# Reading the interface between a minibinder and a GLPGLI family protein

The starting design is a helical minibinder of 91 residues, set against a bacterial GLPGLI family protein.

Target sequence: MNRLISYLLLSMICLATGLAREPVIDAEPSLLEVHYIRTQITDTTRRSEHFLKDPVMLRVGKTKSLFCGSKRLLVDSLRAVNPDLEFALYRQTMDNNRQNGTHNLPSGYYGSYIYKNYPEGKVTEKCHFDMEQRQYEEEWEKPRWEISDSSKNILGYECFKATTEFRGRHWTAWFAPEIPLSDGPWKLCGLPGVILEAYDSYRDYSFTATAILQEGLSEVGFMTYDERKGVMKSSRDKFFNSWWRFKNSNFSAKMNAMYGNPANRGNVSDNKAPLYDAEETDYPHDL

Starting design: MRFRPLTEADEKRVREKFEGFEVLLPDPELLRRLAERVIEILRRLVSGEIDLEEAEREIDEVVAVFRFNPQLARMLQPGMWDVIDRLIEEE

A model of the two together, with the target as the first chain:
């Protein structure tokens, strides 16, 4: 562990000094970086037992912002500039899983890169799923918030409560006016301060800030990872319909049909019942 | 385009990539067979029996075993492109 941690720190120093270049375009200085834990319910019938927690981050630049998985970004950048170190991280993670009986992934579980105001006036999302790097752009729709006088302290900041109906869910957000950047996790934005906590009414998705950085920041740039075979561009509706169909495949049944242990074939069913949906649900599910 | 010969170190690296997935997909015989399939594809590529486009297509068929687990596919597919890229000679 200490050797890999030292190796990872050295690699981060090399990236920060420009000794290796990432596949990134339209880079600009960052004004703020907020780290969150994203909690996703993966079975809405058994929420207390079926969830994933993943570190995610928001980088707010002068003109645009990026929201992405922290582990995803680490792995993607290492693969681009130091693939031997990326492979070493992979091996250590899998060895630790064996030793501890865990199933951690080096790249984490959140796979999207979400850009607000890139292109100008638009939101762009990139995600690799079903063997393709996929992307869509949409007009930037900001939530319409109702702000209340309820307050609480988050990371030493007084935060105020706001609620909205947005993209098919009812959201609660807590924003910090002391940090007057109108941004937040995922597609949430439009409050007079940065959002440090947000969750939908069922708590199927929650974002809780764990750190706020204002100095020594990495630039905000448009990432071009995993584009060897190009990018499958589509409308938002087609992107989410494709994701919905892909997500609802019965992984166990298909693995057993293709490569299964004969002893397990009788234990697999074609279960197509949806266990969870995305942060947004207002897309066509039956295209 | 020219490719350097495939070495034992290249083959070991491929086997180690697939072996690592055993924790997440506990079928070591399947993982071993997938690794050997990739190695055979790479041998045909460097010998000139197939071109780069065909090798990439055949490797995608191997990785498609993991398509219903996007986290595994996302780690494996780009990793195989790194192996191919290491075989390309600069001209």
């Amino acid at each position: 562990m200490n050797r890999l941690i030292s190796y990872l720190l050295l690699s981060m120093i090399c990236l920060a000094t420009g000794l290796a270049r990432e596949p990134v375009i339209d880079a600009e200085p960052s004004l703020l970086e907020v780290h969150y834990i994203r909690t996703q319910i993966t079975d809405t019938t058994r929420r207390s037992e079926h969830f994933l927690k993943d570190p995610v981050m928001l980088r707010v630049g002068k003109t645009k912002s990026l929201f992405c998985g922290s582990k995803r970004l680490l792995v993607d950048s290492l693969r681009a500039v130091n693939p031997d170190l990326e492979f070493a991280l992979y091996r250590q993670t899998m060895d630790n899983n064996r030793q501890n009986g865990t199933h951690n992934l080096p790249s984490g579980y959140y796979g999207s890169y979400i850009y607000k105001n890139y292109p100008e006036g638009k939101v762009t999302e990139k995600c690799h799923f079903d063997m393709e790097q996929r992307q869509y752009e949409e007009e930037w729709e900001k939530p319409r918030w109702e702000i209340s006088d309820s307050s609480k302290n988050i990371l030493g900041y007084e935060c105020f409560k706001a609620t909205t109906e947005f993209r098919g869910r009812h959201w609660t957000a807590w924003f910090a006016p002391e940090i007057p950047l109108s941004d937040g996790p995922w597609k949430l934005c439009g409050l007079p301060g940065v959002i440090l906590e947000a969750y939908d009414s069922y708590r199927d998705y929650s974002f809780t800030a764990t750190a706020i950085l204002q100095e020594g920041l990495s630039e905000v740039g448009f990432m071009t990872y995993d584009e060897r075979k190009g990018v499958m561009k589509s409308s938002r509706d087609k992107f989410f319909n494709s994701w919905w169909r892909f997500k609802n495949s019965n992984f166990s049944a298909k693995m057993n049909a293709m490569y299964g242990n004969p002893a397990n074939r009788g234990n697999v069913s074609d279960n197509k019942a949806p266990l969870y949906d995305a942060e947004e649900t207002d897309y066509p599910h039956d295209l | 385009m020219r490719f350097r010969p495939l070495t034992e170190a290249d083959e070991k690296r491929v086997r180690e990539k697939f072996e690592g997935f055993e924790v997440l997909l506990p079928d070591p015989e399947l993982l071993r067979r997938l690794a050997e399939r990739v190695i055979e594809i790479l041998r045909r590529l460097v010998s000139g029996e197939i071109d780069l486009e065909e090798a990439e297509r055949e490797i995608d068929e191997v990785v498609a075993v993991f398509r219903f687990n996007p986290q595994l596919a996302r780690m494996l597919q780009p990793g195989m492109w790194d192996v191919i890229d290491r075989l390309i000679e600069e001209e």

The binder's helix 1 lies along the target helix bearing F87 and Y90. Helix 3 and the following loop meet target M131, while helix 4 reaches target R72, H128 and R228. All structures and effects described here are computed, and none has been measured experimentally.

Each mutant is built on the template, meaning the best design so far, and compared with it. Mutations always refer to binder residues.

## Helix 1 and the target surface around Y90

The first mutant combines L24F with W81Y, and its predicted hold on the target is far tighter. In helix 1, F24 keeps leucine's contacts with target H103 and L105 and also reaches M94. In helix 4, Y81 rests against target R228, as tryptophan did. The larger ring at 24 may fill its site more fully, but the pair shares the credit. Both mutations enter the template.

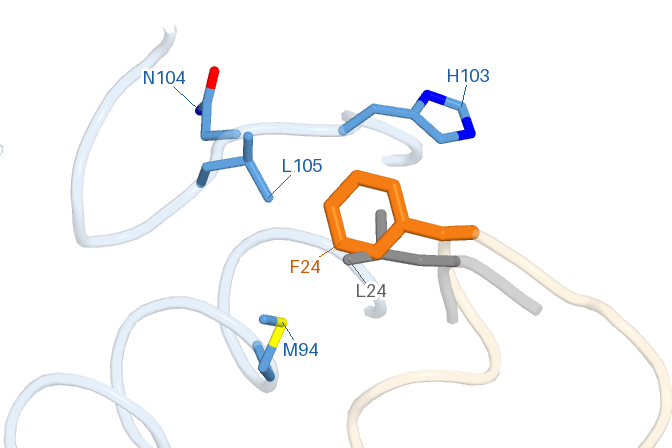
L24F beside target M94, H103, N104 and L105, with the old side chain gray, the new one orange and target residues blue. Throughout, dashed lines are the polar contacts of just the one model drawn; only those that persist from model to model count as bonds in the text.

With K17Y, affinity is expected to increase. This helix 1 position already touches target F87 and Y90 and makes a backbone hydrogen bond to Y90. Tyrosine preserves all of this and adds a hydrogen bond to target E86, and its ring probably suits the aromatic neighbors better than a flexible, charged lysine. K17Y is carried forward.

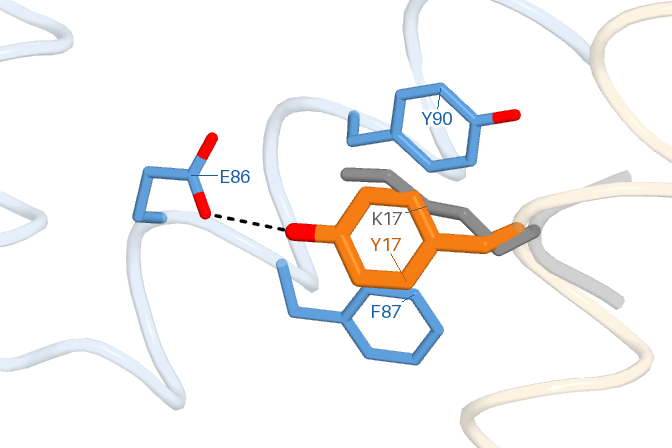
K17Y with target E86, F87 and Y90.

With F24V and P70F in place, the binder is predicted to bind far worse. The short valine loses steady contact with target M94, H103 and L105, while F70 in helix 4 meets target F246 as proline did. Binder R74 also loses its salt bridge to target D226. The emptied site at 24 is a plausible cause, although P70F may contribute. Neither is kept.

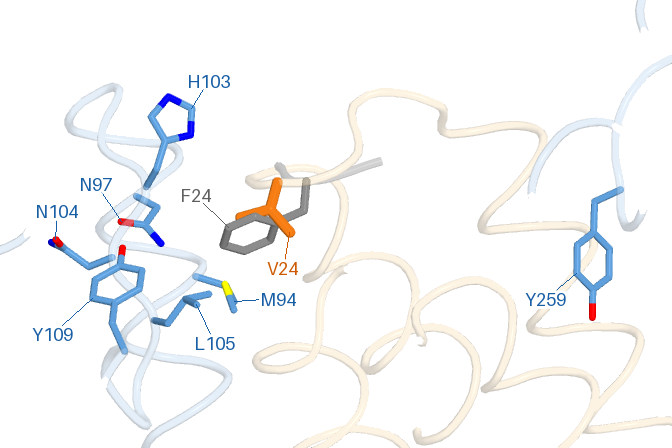
F24V amid target residues including M94, H103 and L105.

For F21A, modelled affinity improves on the template. Phenylalanine in helix 1 lay against target Y90, which alanine scarcely reaches. Elsewhere, binder E56, A64 and P70 gain contacts with target K229, M131 and F129, respectively, while binder Q71 loses some of its own. Removing bulk may let the whole binder settle differently. A21 joins the template.

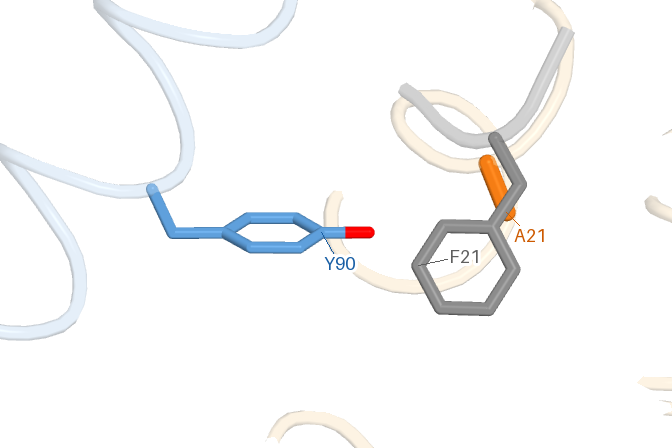
F21A next to target Y90.

## Around target M131, F87 and R79

If V63I is made, predicted binding is essentially untouched. Either side chain in helix 3 leans on target M131, and the neighboring binder A64 loses its contact there, so the extra carbon seems to bring no net benefit. The template keeps V63.

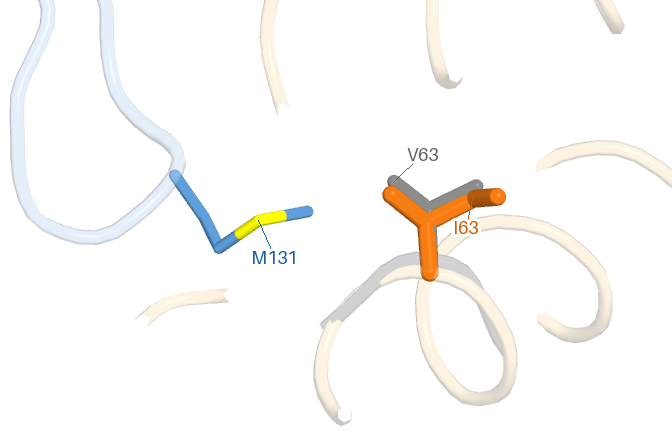
V63I against target M131.

E16L leaves the computed hold neither tighter nor looser. Leucine in helix 1 retains the contact with target F87 and adds one with R91, but binder E56 and A64 lose contacts elsewhere. These shifts may cancel, and E16 stays.

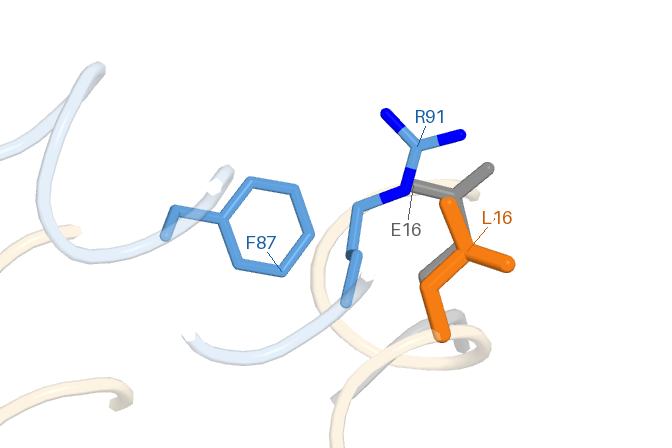
E16L near target F87 and R91.

After D82Y, affinity is expected to stay put. This helix 4 position trades a salt bridge with target R79 for contact with target P83, apparently an even exchange. The template is unchanged.

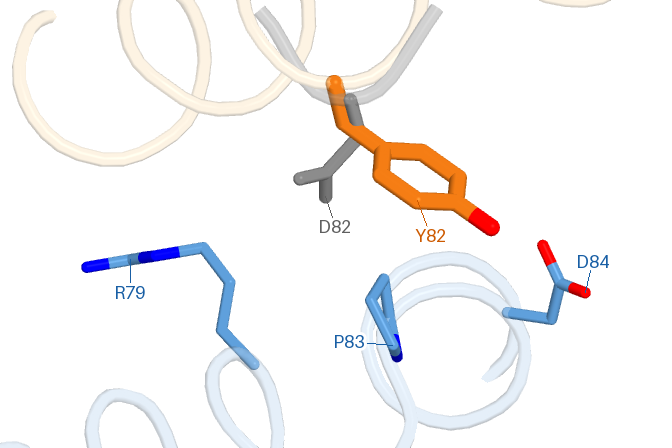
D82Y with target R79, P83 and D84.

## Target Y90 and the binder's loops

Carrying A21E, the binder is predicted to bind worse. Glutamate in helix 1 touches target Y90 and hydrogen-bonds to it, where alanine hardly made contact, so the contacts alone do not explain the decline. Added bulk, or the cost of stripping water from a charge, may outweigh the bond. A21 remains.

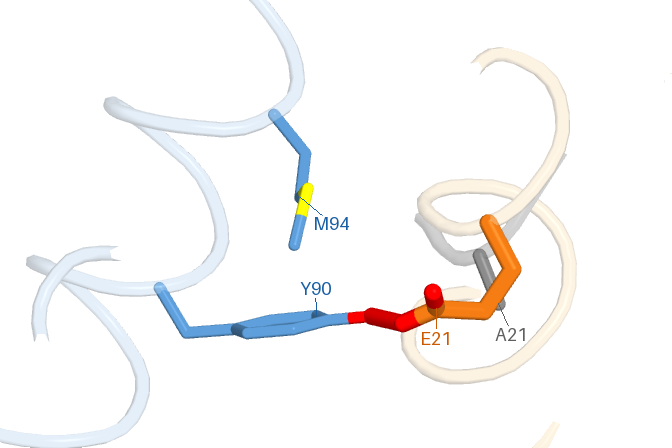
A21E beside target Y90 and M94.

For L25I, modelled affinity shows no real departure from the template. In the loop after helix 1, both isomers lie against target Y259, suggesting that either hydrophobic shape serves. The mutation is not adopted.

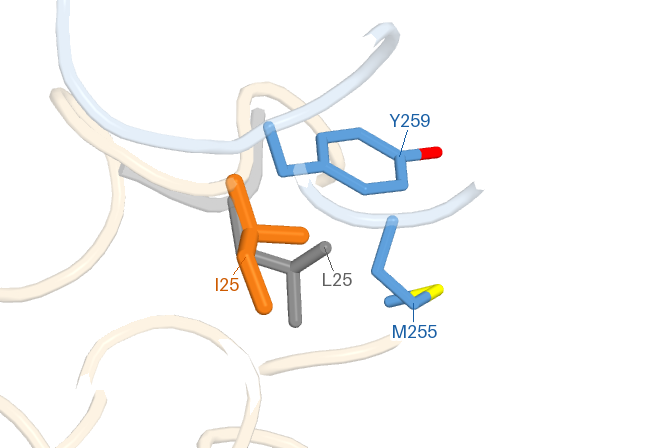
L25I near target M255 and Y259.

Making R67G and F68H together leaves predicted binding about the same. In the loop before helix 4, glycine gives up arginine's salt bridge to target D130 and most of its contact with M131, F246 and F251. Histidine meets target F251, whereas phenylalanine lay against M255, Y259 and G260. New contacts from binder L34 and V65 to target Y259 may compensate. The template keeps its loop.

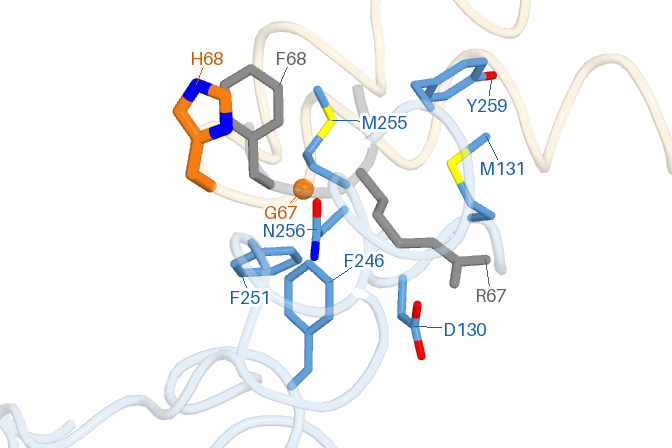
R67G and F68H among target residues including D130, M131, F251 and Y259.

## Helices 1 and 4 together

Pairing L72Y with Y81Q, both in helix 4, loosens the predicted hold. Y72 keeps leucine's contact with target L105 and adds a hydrogen bond to target Y90. Q81 still touches target R228, but has no aromatic face to offer the arginine. Crowding at 72 or loss of the ring at 81 could be responsible, and both are set aside.

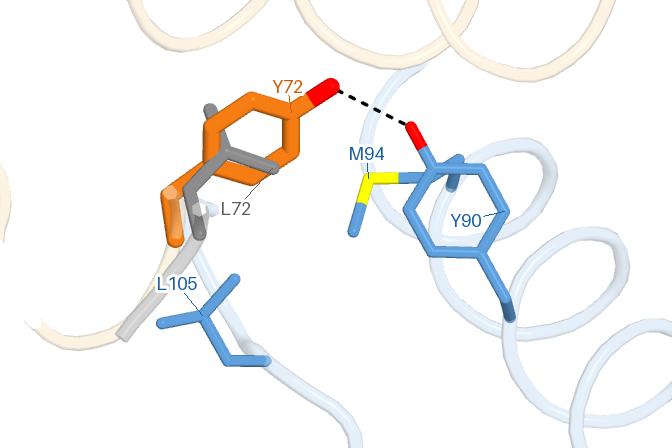
L72Y with target Y90, M94 and L105.

With G20D and D85A, affinity is expected to decrease. In helix 1, glycine only grazed target Y90 and M94. Aspartate presses against them and forms salt bridges with target R91 and R98, but also approaches the target's negatively charged D95. In helix 4, alanine removes the salt bridge to target R228. That loss or the repulsion may outweigh the new pairings, and the template stands.

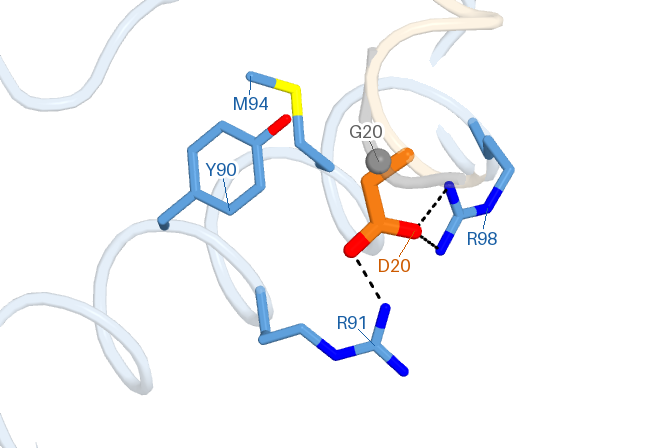
G20D facing target Y90, R91, M94 and R98.

A binder bearing Y17I and Q71E is modelled to bind worse. I17 retains contact with target F87 and the backbone hydrogen bond, but no longer nestles against target Y90. In helix 4, E71 stays beside target Y109 and loses glutamine's hydrogen bond to target R72, despite their opposite charges. Either loss could matter, and neither mutation is retained.

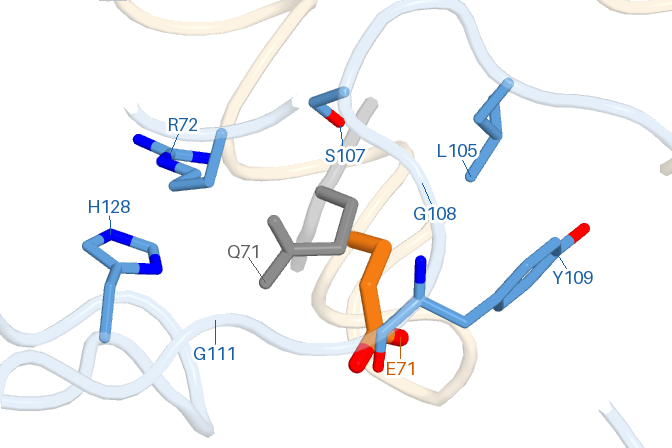
Q71E among target residues including R72, L105 and Y109.

## Around target R228 and K229

If E56D is made, computed binding hardly changes. The shorter acid in helix 3 loses contact with target K229 but maintains the salt bridge to R228, which may be the more important interaction. E56 stays.

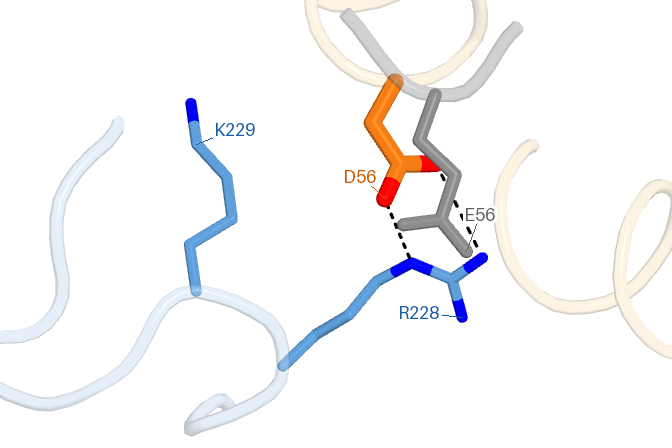
E56D beside target R228 and K229.

Combining A21V with Y81Q gives a looser predicted hold. Valine, like alanine, only brushes target Y90, while glutamine makes little contact with target R228, where tyrosine rested. Both mutants containing Y81Q decline, which points toward a role for the ring, though neither isolates it. The template is retained.

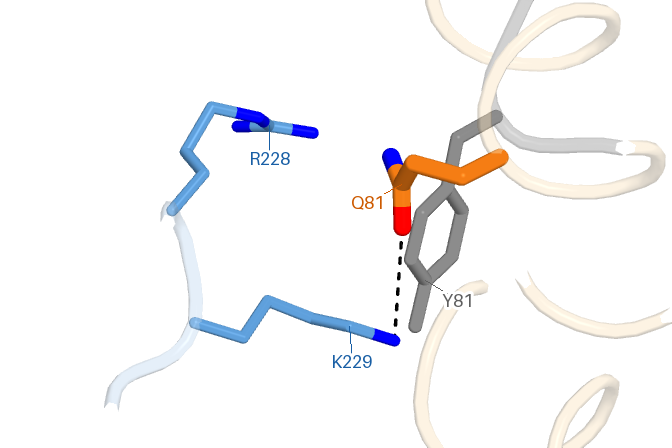
Y81Q beside target R228 and K229.

## The whole interface

The best design of the series carries K17Y, F21A, L24F and W81Y. It is predicted to bind far better than the start, and its interface is modelled with confidence.

Final sequence: MRFRPLTEADEKRVREYFEGAEVFLPDPELLRRLAERVIEILRRLVSGEIDLEEAEREIDEVVAVFRFNPQLARMLQPGMYDVIDRLIEEE

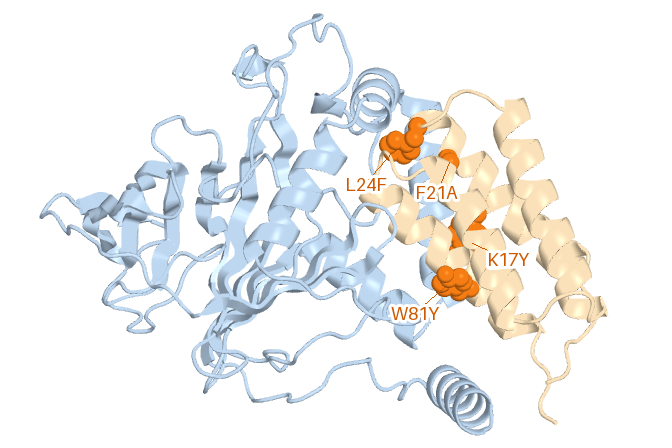
The final complex, with the target pale blue, the binder pale orange and side chains that differ from the start as orange spheres.

On helix 1, the predictions favor aromatic side chains at binder position 17, against target F87 and Y90, and at 24, against target M94, H103 and L105. Between them, position 21 does best with a small alanine. Target R228 appears to suit an aromatic ring at binder 81 and acids at 56 and 85. The evidence for 24, 81 and 85 comes only from paired mutations, so it is less certain.

Binder positions 16, 25, 63, 67, 68 and 82 tolerate the substitutions tried without predicted gain. The predictions argue against bulk or negative charge at 21 and, more tentatively, against removing the rings at 17, 24 and 81 or the acid at 85, even when the same mutant gains a hydrogen bond or salt bridge elsewhere.